# A minibinder against the putative nitroreductase MhqN

A tyrosine, able both to bury its ring and to form hydrogen bonds, stands out at this site on the putative NAD(P)H nitroreductase MhqN. It sits on a largely hydrophobic helix bordered by lysines and arginines. The structures here are models, so every effect on binding is a prediction.

Target, possibly one domain of the protein: MIETPEQQQSKSVEPTPRTNEVSKAEQYAALVHSRRSVRKYDADTTFDHDAVQRALELAVLSPNSSNMQLWQFHRVINSDKRQQLAKLCMGQNAAKTARELIVITTTPYKWKQRTKMNAAQVRQAFEGREDATSKRALKYYEKLIPFLYRNDRFGIFGIARKVIVAYLGRNKPMVREVSKADLRVCLHKSTSLAAMTFMTAMRAEGYDTCPMEGFDSKRVKHLLSLNSQDEITMIIGCGPRAQDGIYAERHRVDNAETIITYA

Starting three-helix binder: GLDDEDVDELRDAARAMYDFLDDLYDDARDDDDDDDNPFNFNFDDVEDLRAAFRDFLDAIEDAGGNGEAIVDAVRDFLVDLLRLILR

In silico complex, binder last:
Amino acid sequence: MIETPEQQQSKSVEPTPRTNEVSKAEQYAALVHSRRSVRKYDADTTFDHDAVQRALELAVLSPNSSNMQLWQFHRVINSDKRQQLAKLCMGQNAAKTARELIVITTTPYKWKQRTKMNAAQVRQAFEGREDATSKRALKYYEKLIPFLYRNDRFGIFGIARKVIVAYLGRNKPMVREVSKADLRVCLHKSTSLAAMTFMTAMRAEGYDTCPMEGFDSKRVKHLLSLNSQDEITMIIGCGPRAQDGIYAERHRVDNAETIITYA
Amino acid sequence: GLDDEDVDELRDAARAMYDFLDDLYDDARDDDDDDDNPFNFNFDDVEDLRAAFRDFLDAIEDAGGNGEAIVDAVRDFLVDLLRLILR
Repeated sequence: MIETPEQQQSKSVEPTPRTNEVSKAEQYAALVHSRRSVRKYDADTTFDHDAVQRALELAVLSPNSSNMQLWQFHRVINSDKRQQLAKLCMGQNAAKTARELIVITTTPYKWKQRTKMNAAQVRQAFEGREDATSKRALKYYEKLIPFLYRNDRFGIFGIARKVIVAYLGRNKPMVREVSKADLRVCLHKSTSLAAMTFMTAMRAEGYDTCPMEGFDSKRVKHLLSLNSQDEITMIIGCGPRAQDGIYAERHRVDNAETIITYA
Repeated sequence: GLDDEDVDELRDAARAMYDFLDDLYDDARDDDDDDDNPFNFNFDDVEDLRAAFRDFLDAIEDAGGNGEAIVDAVRDFLVDLLRLILR
């Protein structure tokens, strides 16, 4: 039987290059093992600011609640603003020596725009369908999301939602985290997924990061002229690692304390 | 103090909640619609909630811009919801 050109091409692509290659799982594990919260960055190493943009472009692809994308990533590159922001981060070396500071915020006030965008995408994706599945997909954005996202400044409707799910939940499983405060937590979960993607992407670029929660959020919002409804999830310092930028070896509790299996 | 934006927020939220409960009402009325629907709840339970929200919307509309009447409507609404739980 004579091999076709396509069979010959397939054989030439086969495993010889891959026998010495690191698998994707191993490459990811290496990134996770090498990523540390680096608390001091080198001032003299050339820093590729385009790497930050590339990493943020990956971060915005992160999974997020209902695809609402209620987040912003504020790049603070300007030296004067970085110095002011570092003071507001309590003078931490991770902030003072960072080559960029990334302020990650929630943007809850944009929920109506995002609901319309997502509903339009559902309509396009299910164009011509009128079955139960397509109707429920539209109801998700046109009915459920407004039910979950509409609030007053006093939190009255968050309390009302808690009562509704408690009453309906007598007979069926219900999501219970439906208050105004629960929505805030939900948005910070979404931004935290993006933050972790950003930090891993920066490690893959050969740089390091440090997430910080020790900052004066009121003054940071004033410095950057943020919307009054914005909330800051974290501030991430990034740059090339200084030789003394890692203070201690990594440690973790026993895996049995944090990984619980129901086989 | 409630201002015009606060009243609009309350009305918009109440409308959205009513619209959602109205959809649940339609689903519960149509018992054989789809067994995969996670929102197919008991008809009487949904109607109890839907009625409370309708009464609230009516009270907000009747109050117009009167801040005291709106606070009373909110109080009555929360009391009505709590009574449903305590039954």

The binder has 87 residues, and every residue numbered above 100 belongs to the target. Each mutant is made from the running best and compared with it.

## The R150 edge and the Y167 flank

The first mutant carries A13G and A16D in helix 1, where A13 touches R150 and F157, and A16 touches P146 and R150. Predicted affinity increases greatly, and this becomes the running best. G13 only grazes its neighbours, while D16 keeps the alanine's contacts and forms a salt bridge with R150. That charge pair is the likely cause, though neither substitution is tried alone.

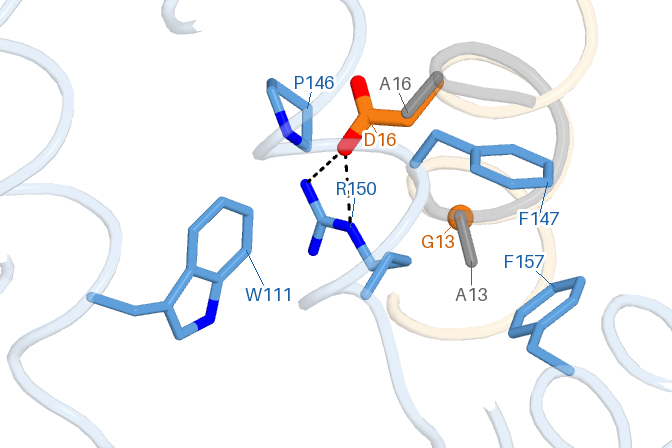
A13G and A16D appear near target P146, R150 and F157, with old side chains gray, new ones orange and target residues blue. Only one of the repeated predictions is pictured each time, with dashes for its possible hydrogen bonds; some don't hold up in repeat predictions, and the text doesn't count them.

Next come F41Y and D45V. Loop residue F41 lies against L168, K172 and M174, while D45 in helix 2 touches Y167 and pairs with R170. The modelled interaction gets weaker. Y41 keeps the same partners, but V45, resting on Y167 and L168, cannot form the salt bridge, which may explain the decline.

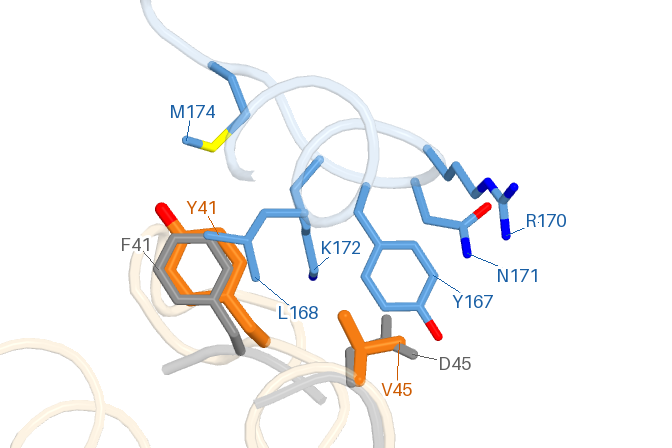
F41Y and D45V are shown with target Y167, L168, R170 and K172.

G13W replaces the glycine skimming R150 and F157, and D45E lengthens the acid paired with R170. Predicted affinity is essentially unchanged, and the running best stays. W13 reaches F147, R150, F157 and A160 and hydrogen-bonds to the F147 backbone, while E45 pairs with K172 instead. Lost contacts, including M17 with F157, may offset these gains.

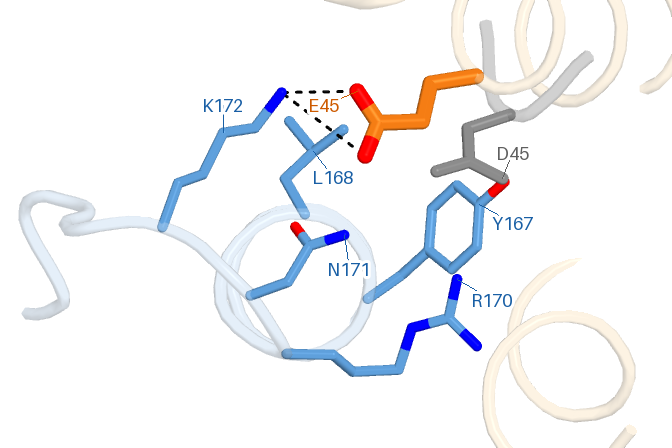
D45E is shown with target Y167, R170 and K172.

## Helix 1 and the following loop

D6I, M17L, D34W and N40Q arrive together. D6 and D34 form salt bridges with R153 and R136, M17 touches F147, F157 and R161, and N40 makes a backbone hydrogen bond to K172. The predicted effect is strongly negative. Q40 keeps its bond, but both salt bridges go, W34 finds no stable partner, and L17 trades R161 for R150. The losses may be cumulative.

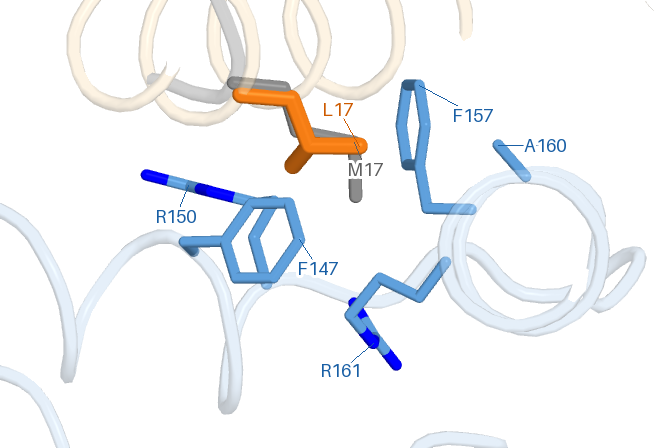
M17L is shown with target F147, R150, F157 and R161.

D12N alters a residue just brushing R150, and D23Y replaces an acid paired with K139. The predicted effect is neutral, so neither is kept. N12 remains marginal, and Y23 lies along K139 and K143. Packing against the lysine chains may compensate for the salt bridges that both D23 and D27 lose with K139.

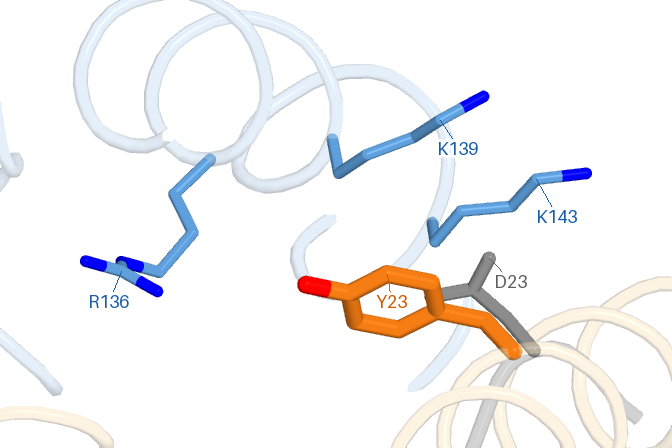
D23Y is shown with target R136, K139 and K143.

## The hydrophobic face

L49I in helix 2 changes a leucine touching I164, Y167 and L168, while F77Y in helix 3 changes a ring resting on A160. The pair is expected to hurt. Y77 still meets A160, but I49 misses L168, and binder F41 and F53 lose L168 and I164 respectively. Branching nearer the backbone may disturb this close-fitting cluster.

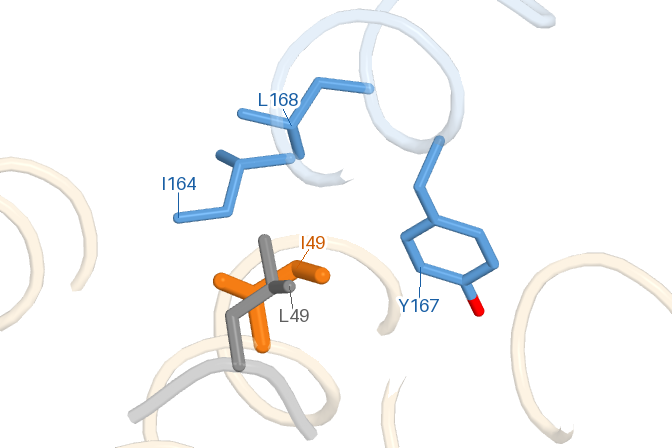
L49I is shown with target I164, Y167 and L168.

A14L and L84M replace residues that touch F157 and Y167, respectively. Predicted affinity decreases. Both new side chains keep those partners, while D6 packs less against R153 and binder F56 leaves F157. The contacts offer no clear explanation.

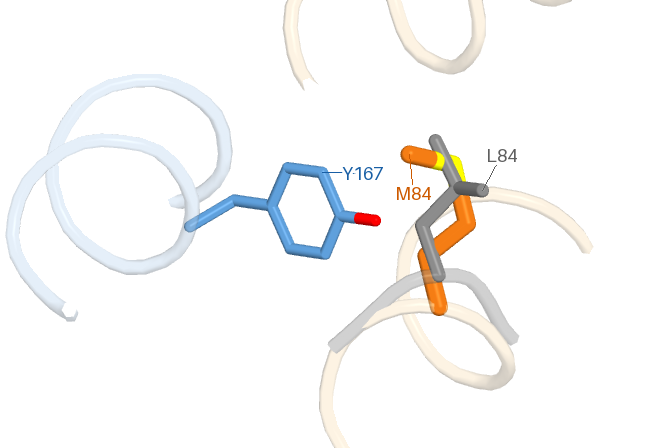
L84M is shown with target Y167.

## Polar contacts and their neighbours

D23R reverses the charge paired with K139, and D48E extends a helix 2 residue hydrogen-bonded to Y167. The predicted effect is negative. E48 keeps the hydrogen bond, whereas R23 brings positive charge close to K139. Since an uncharged tyrosine appears tolerated here, repulsion is a likelier cause than the missing salt bridge alone.

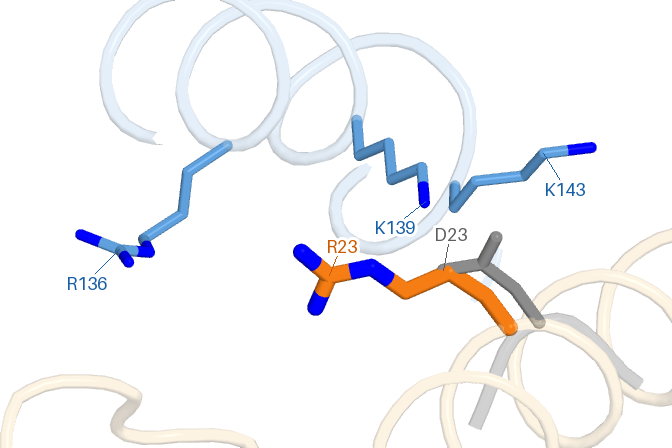
D23R is shown with target R136, K139 and K143.

Another mutant combines D6Y, F20D, F53Y and I85S. D6 pairs with R153, F20 touches K143, L144 and F147, F53 meets I164, and I85 lies against V163 and Y167. The modelled interaction gets much weaker. No reliable binding arrangement emerges, so new contacts cannot be described. Making hydrophobic contacts polar is a plausible cause.

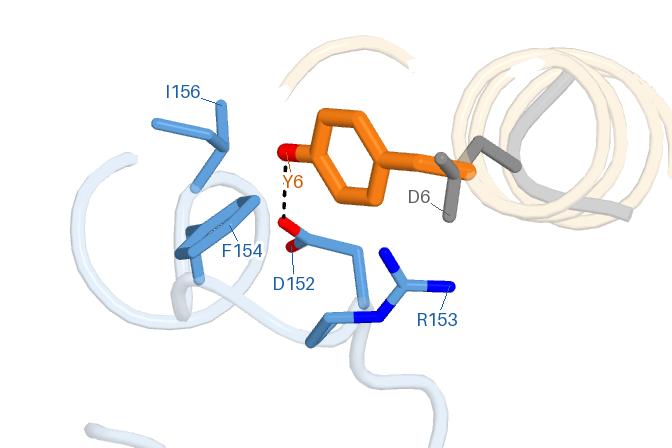
D6Y is shown with target D152, R153 and F154.

D45G, on its own, removes the side chain that touches Y167 and pairs with R170. It is expected to hurt. G45 makes only glancing contact with Y167 and L168, and new backbone hydrogen bonds from I85 and R87 to R170 evidently do not compensate. Together with the valine and glutamate mutants, this suggests that an acid suits the position, although glycine may also loosen the helix.

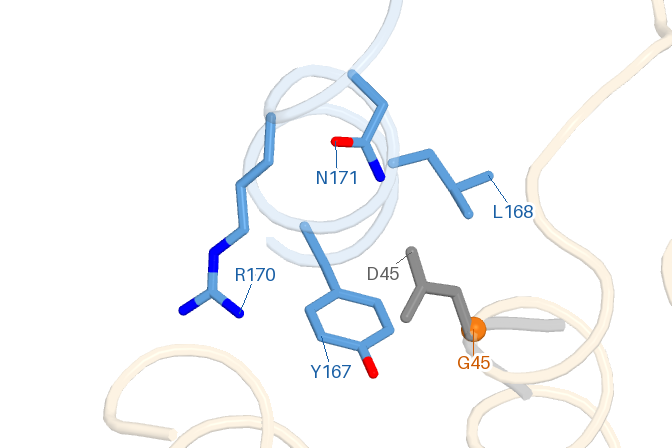
D45G is shown with target Y167, L168 and R170.

E9A, D16H, D19E and L84Y follow. E9 grazes N151 and F157, D16 touches P146 and pairs with R150, D19 brushes K143, and L84 rests on Y167. Predicted affinity decreases sharply. A9 stays peripheral, E19 has no lasting contact, and Y84 still meets Y167. H16 leaves P146 and offers R150 a hydrogen bond in place of the salt bridge. That fits an important role for D16, though Y84 may share the cost.

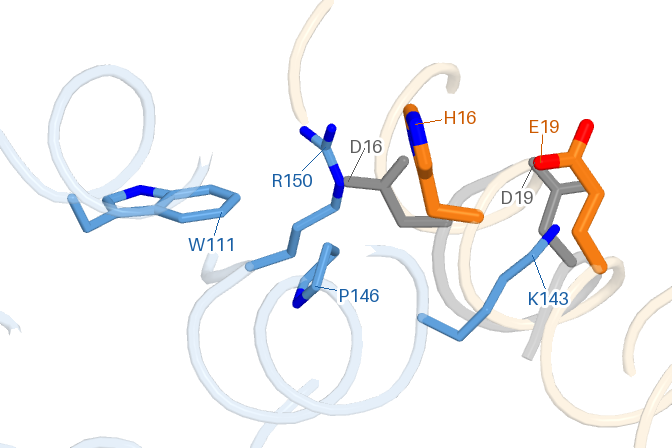
D16H and D19E are shown with target K143, P146 and R150.

## Around F147, F157 and the target's helix

G13Y and L84Y place tyrosines where glycine skims R150 and F157 and leucine touches Y167. The predicted effect is strongly negative, and the model finds no dependable placement for the binder. Bulk at position 13 is an insufficient explanation, since tryptophan is accommodated there. Y84 is suspect because both mutants carrying it fare badly, but it is never isolated.

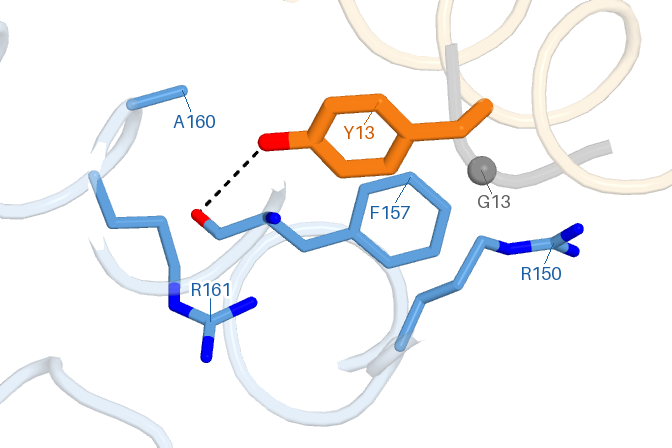
G13Y is shown with target R150, F157, A160 and R161.

L21F alone changes a helix 1 leucine that has no consistent contact with the target. The modelled interaction gets stronger, and F21 joins the running best. Its ring reaches both F147 and I164, probably filling hydrophobic space that leucine leaves open. Elsewhere, D45 gains a hydrogen bond to Y167 and L82 meets V163.

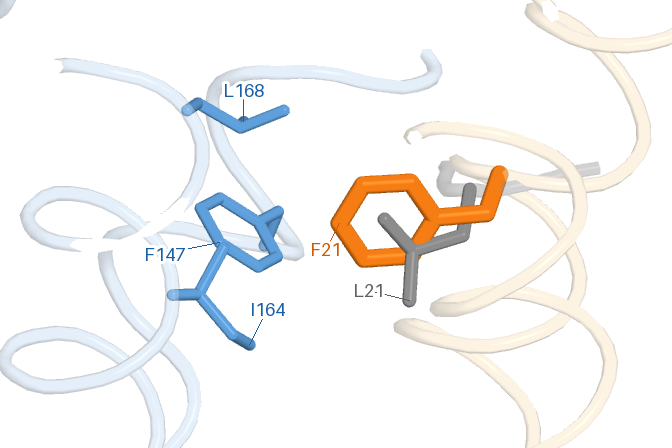
L21F is shown with target F147, I164 and L168.

L10I, D34H, P38Y and I85Y come as a group. L10 touches D152 and F157, D34 pairs with R136, P38 grazes R136 and K172, and I85 meets V163 and Y167. The group is expected to help, and all four are carried forward. I10 only brushes I156 and F157, and H34 has no regular partner. Y38 makes a backbone hydrogen bond to R136 and lies along K139, Y85 covers A166 and Y167, and D27 switches its salt bridge from K139 to K135. The tyrosines may supply the gain, but their shares cannot be separated.

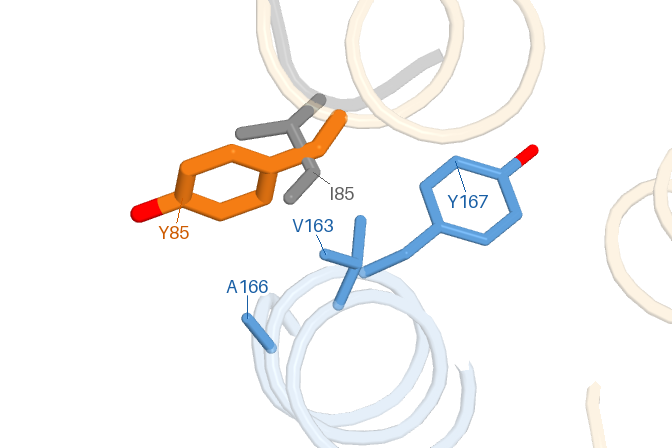
I85Y is shown with target V163, A166 and Y167.

D12N, F41Q, D48N and V74H form another set. D12 skims R150, F41 lies against L168, K172 and M174, D48 touches and hydrogen-bonds to Y167, and V74 meets I156. Predicted affinity decreases greatly. N12 and H74 keep their neighbours, and N48 retains only the hydrogen bond. Q41 stays on L168 and hydrogen-bonds to K172 but leaves M174. Losing the ring may be costly, and new salt bridges from E9 and D27 do not rescue the mutant.

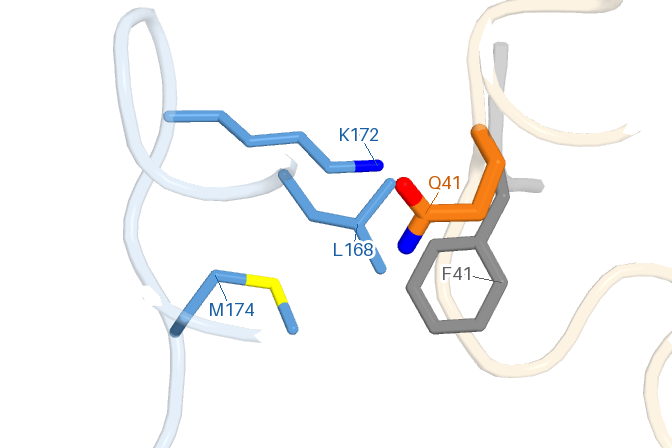
F41Q is shown with target L168, K172 and M174.

## The whole interface

The best design overall carries L10I, A13G, A16D, L21F, D34H, P38Y and I85Y. Its interface is modelled with confidence, and its predicted affinity is far higher than that of the starting binder.

Final binder: GLDDEDVDEIRDGARDMYDFFDDLYDDARDDDDHDDNYFNFNFDDVEDLRAAFRDFLDAIEDAGGNGEAIVDAVRDFLVDLLRLYLR

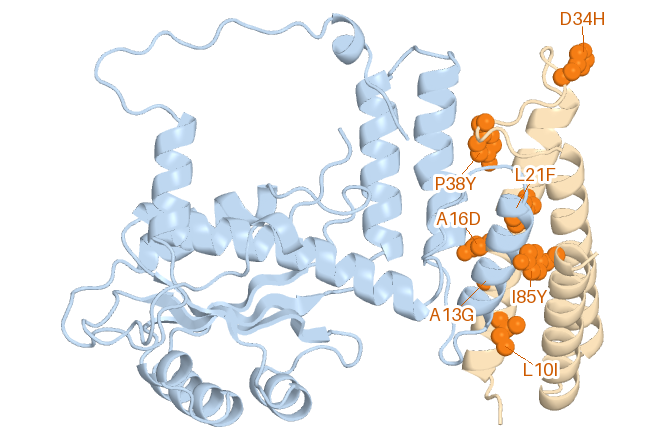
The final complex shows the target in pale blue, the binder in pale orange and the side chains that differ from the start as orange spheres.

The predictions favor a continuous hydrophobic surface. Binder M17, F20 and F21 gather around target F147, while F41, L49, F53 and L81 cover the helical face bearing I164 and L168. Y167 takes both nonpolar contact, from L49, L84 and Y85, and hydrogen bonds, from D45 and D48.

At the positively charged rim, the predictions favor acids, particularly at position 16 facing R150 and position 45 facing R170. D6 also pairs with R153. The clearest evidence supports phenylalanine at 21 and a retained acid at 45, because only those positions are changed alone.

Evidence from combined substitutions is less certain. It argues against positive charge beside K139, polar replacements for F20 or F41, and disturbing the leucines at 49 and 84.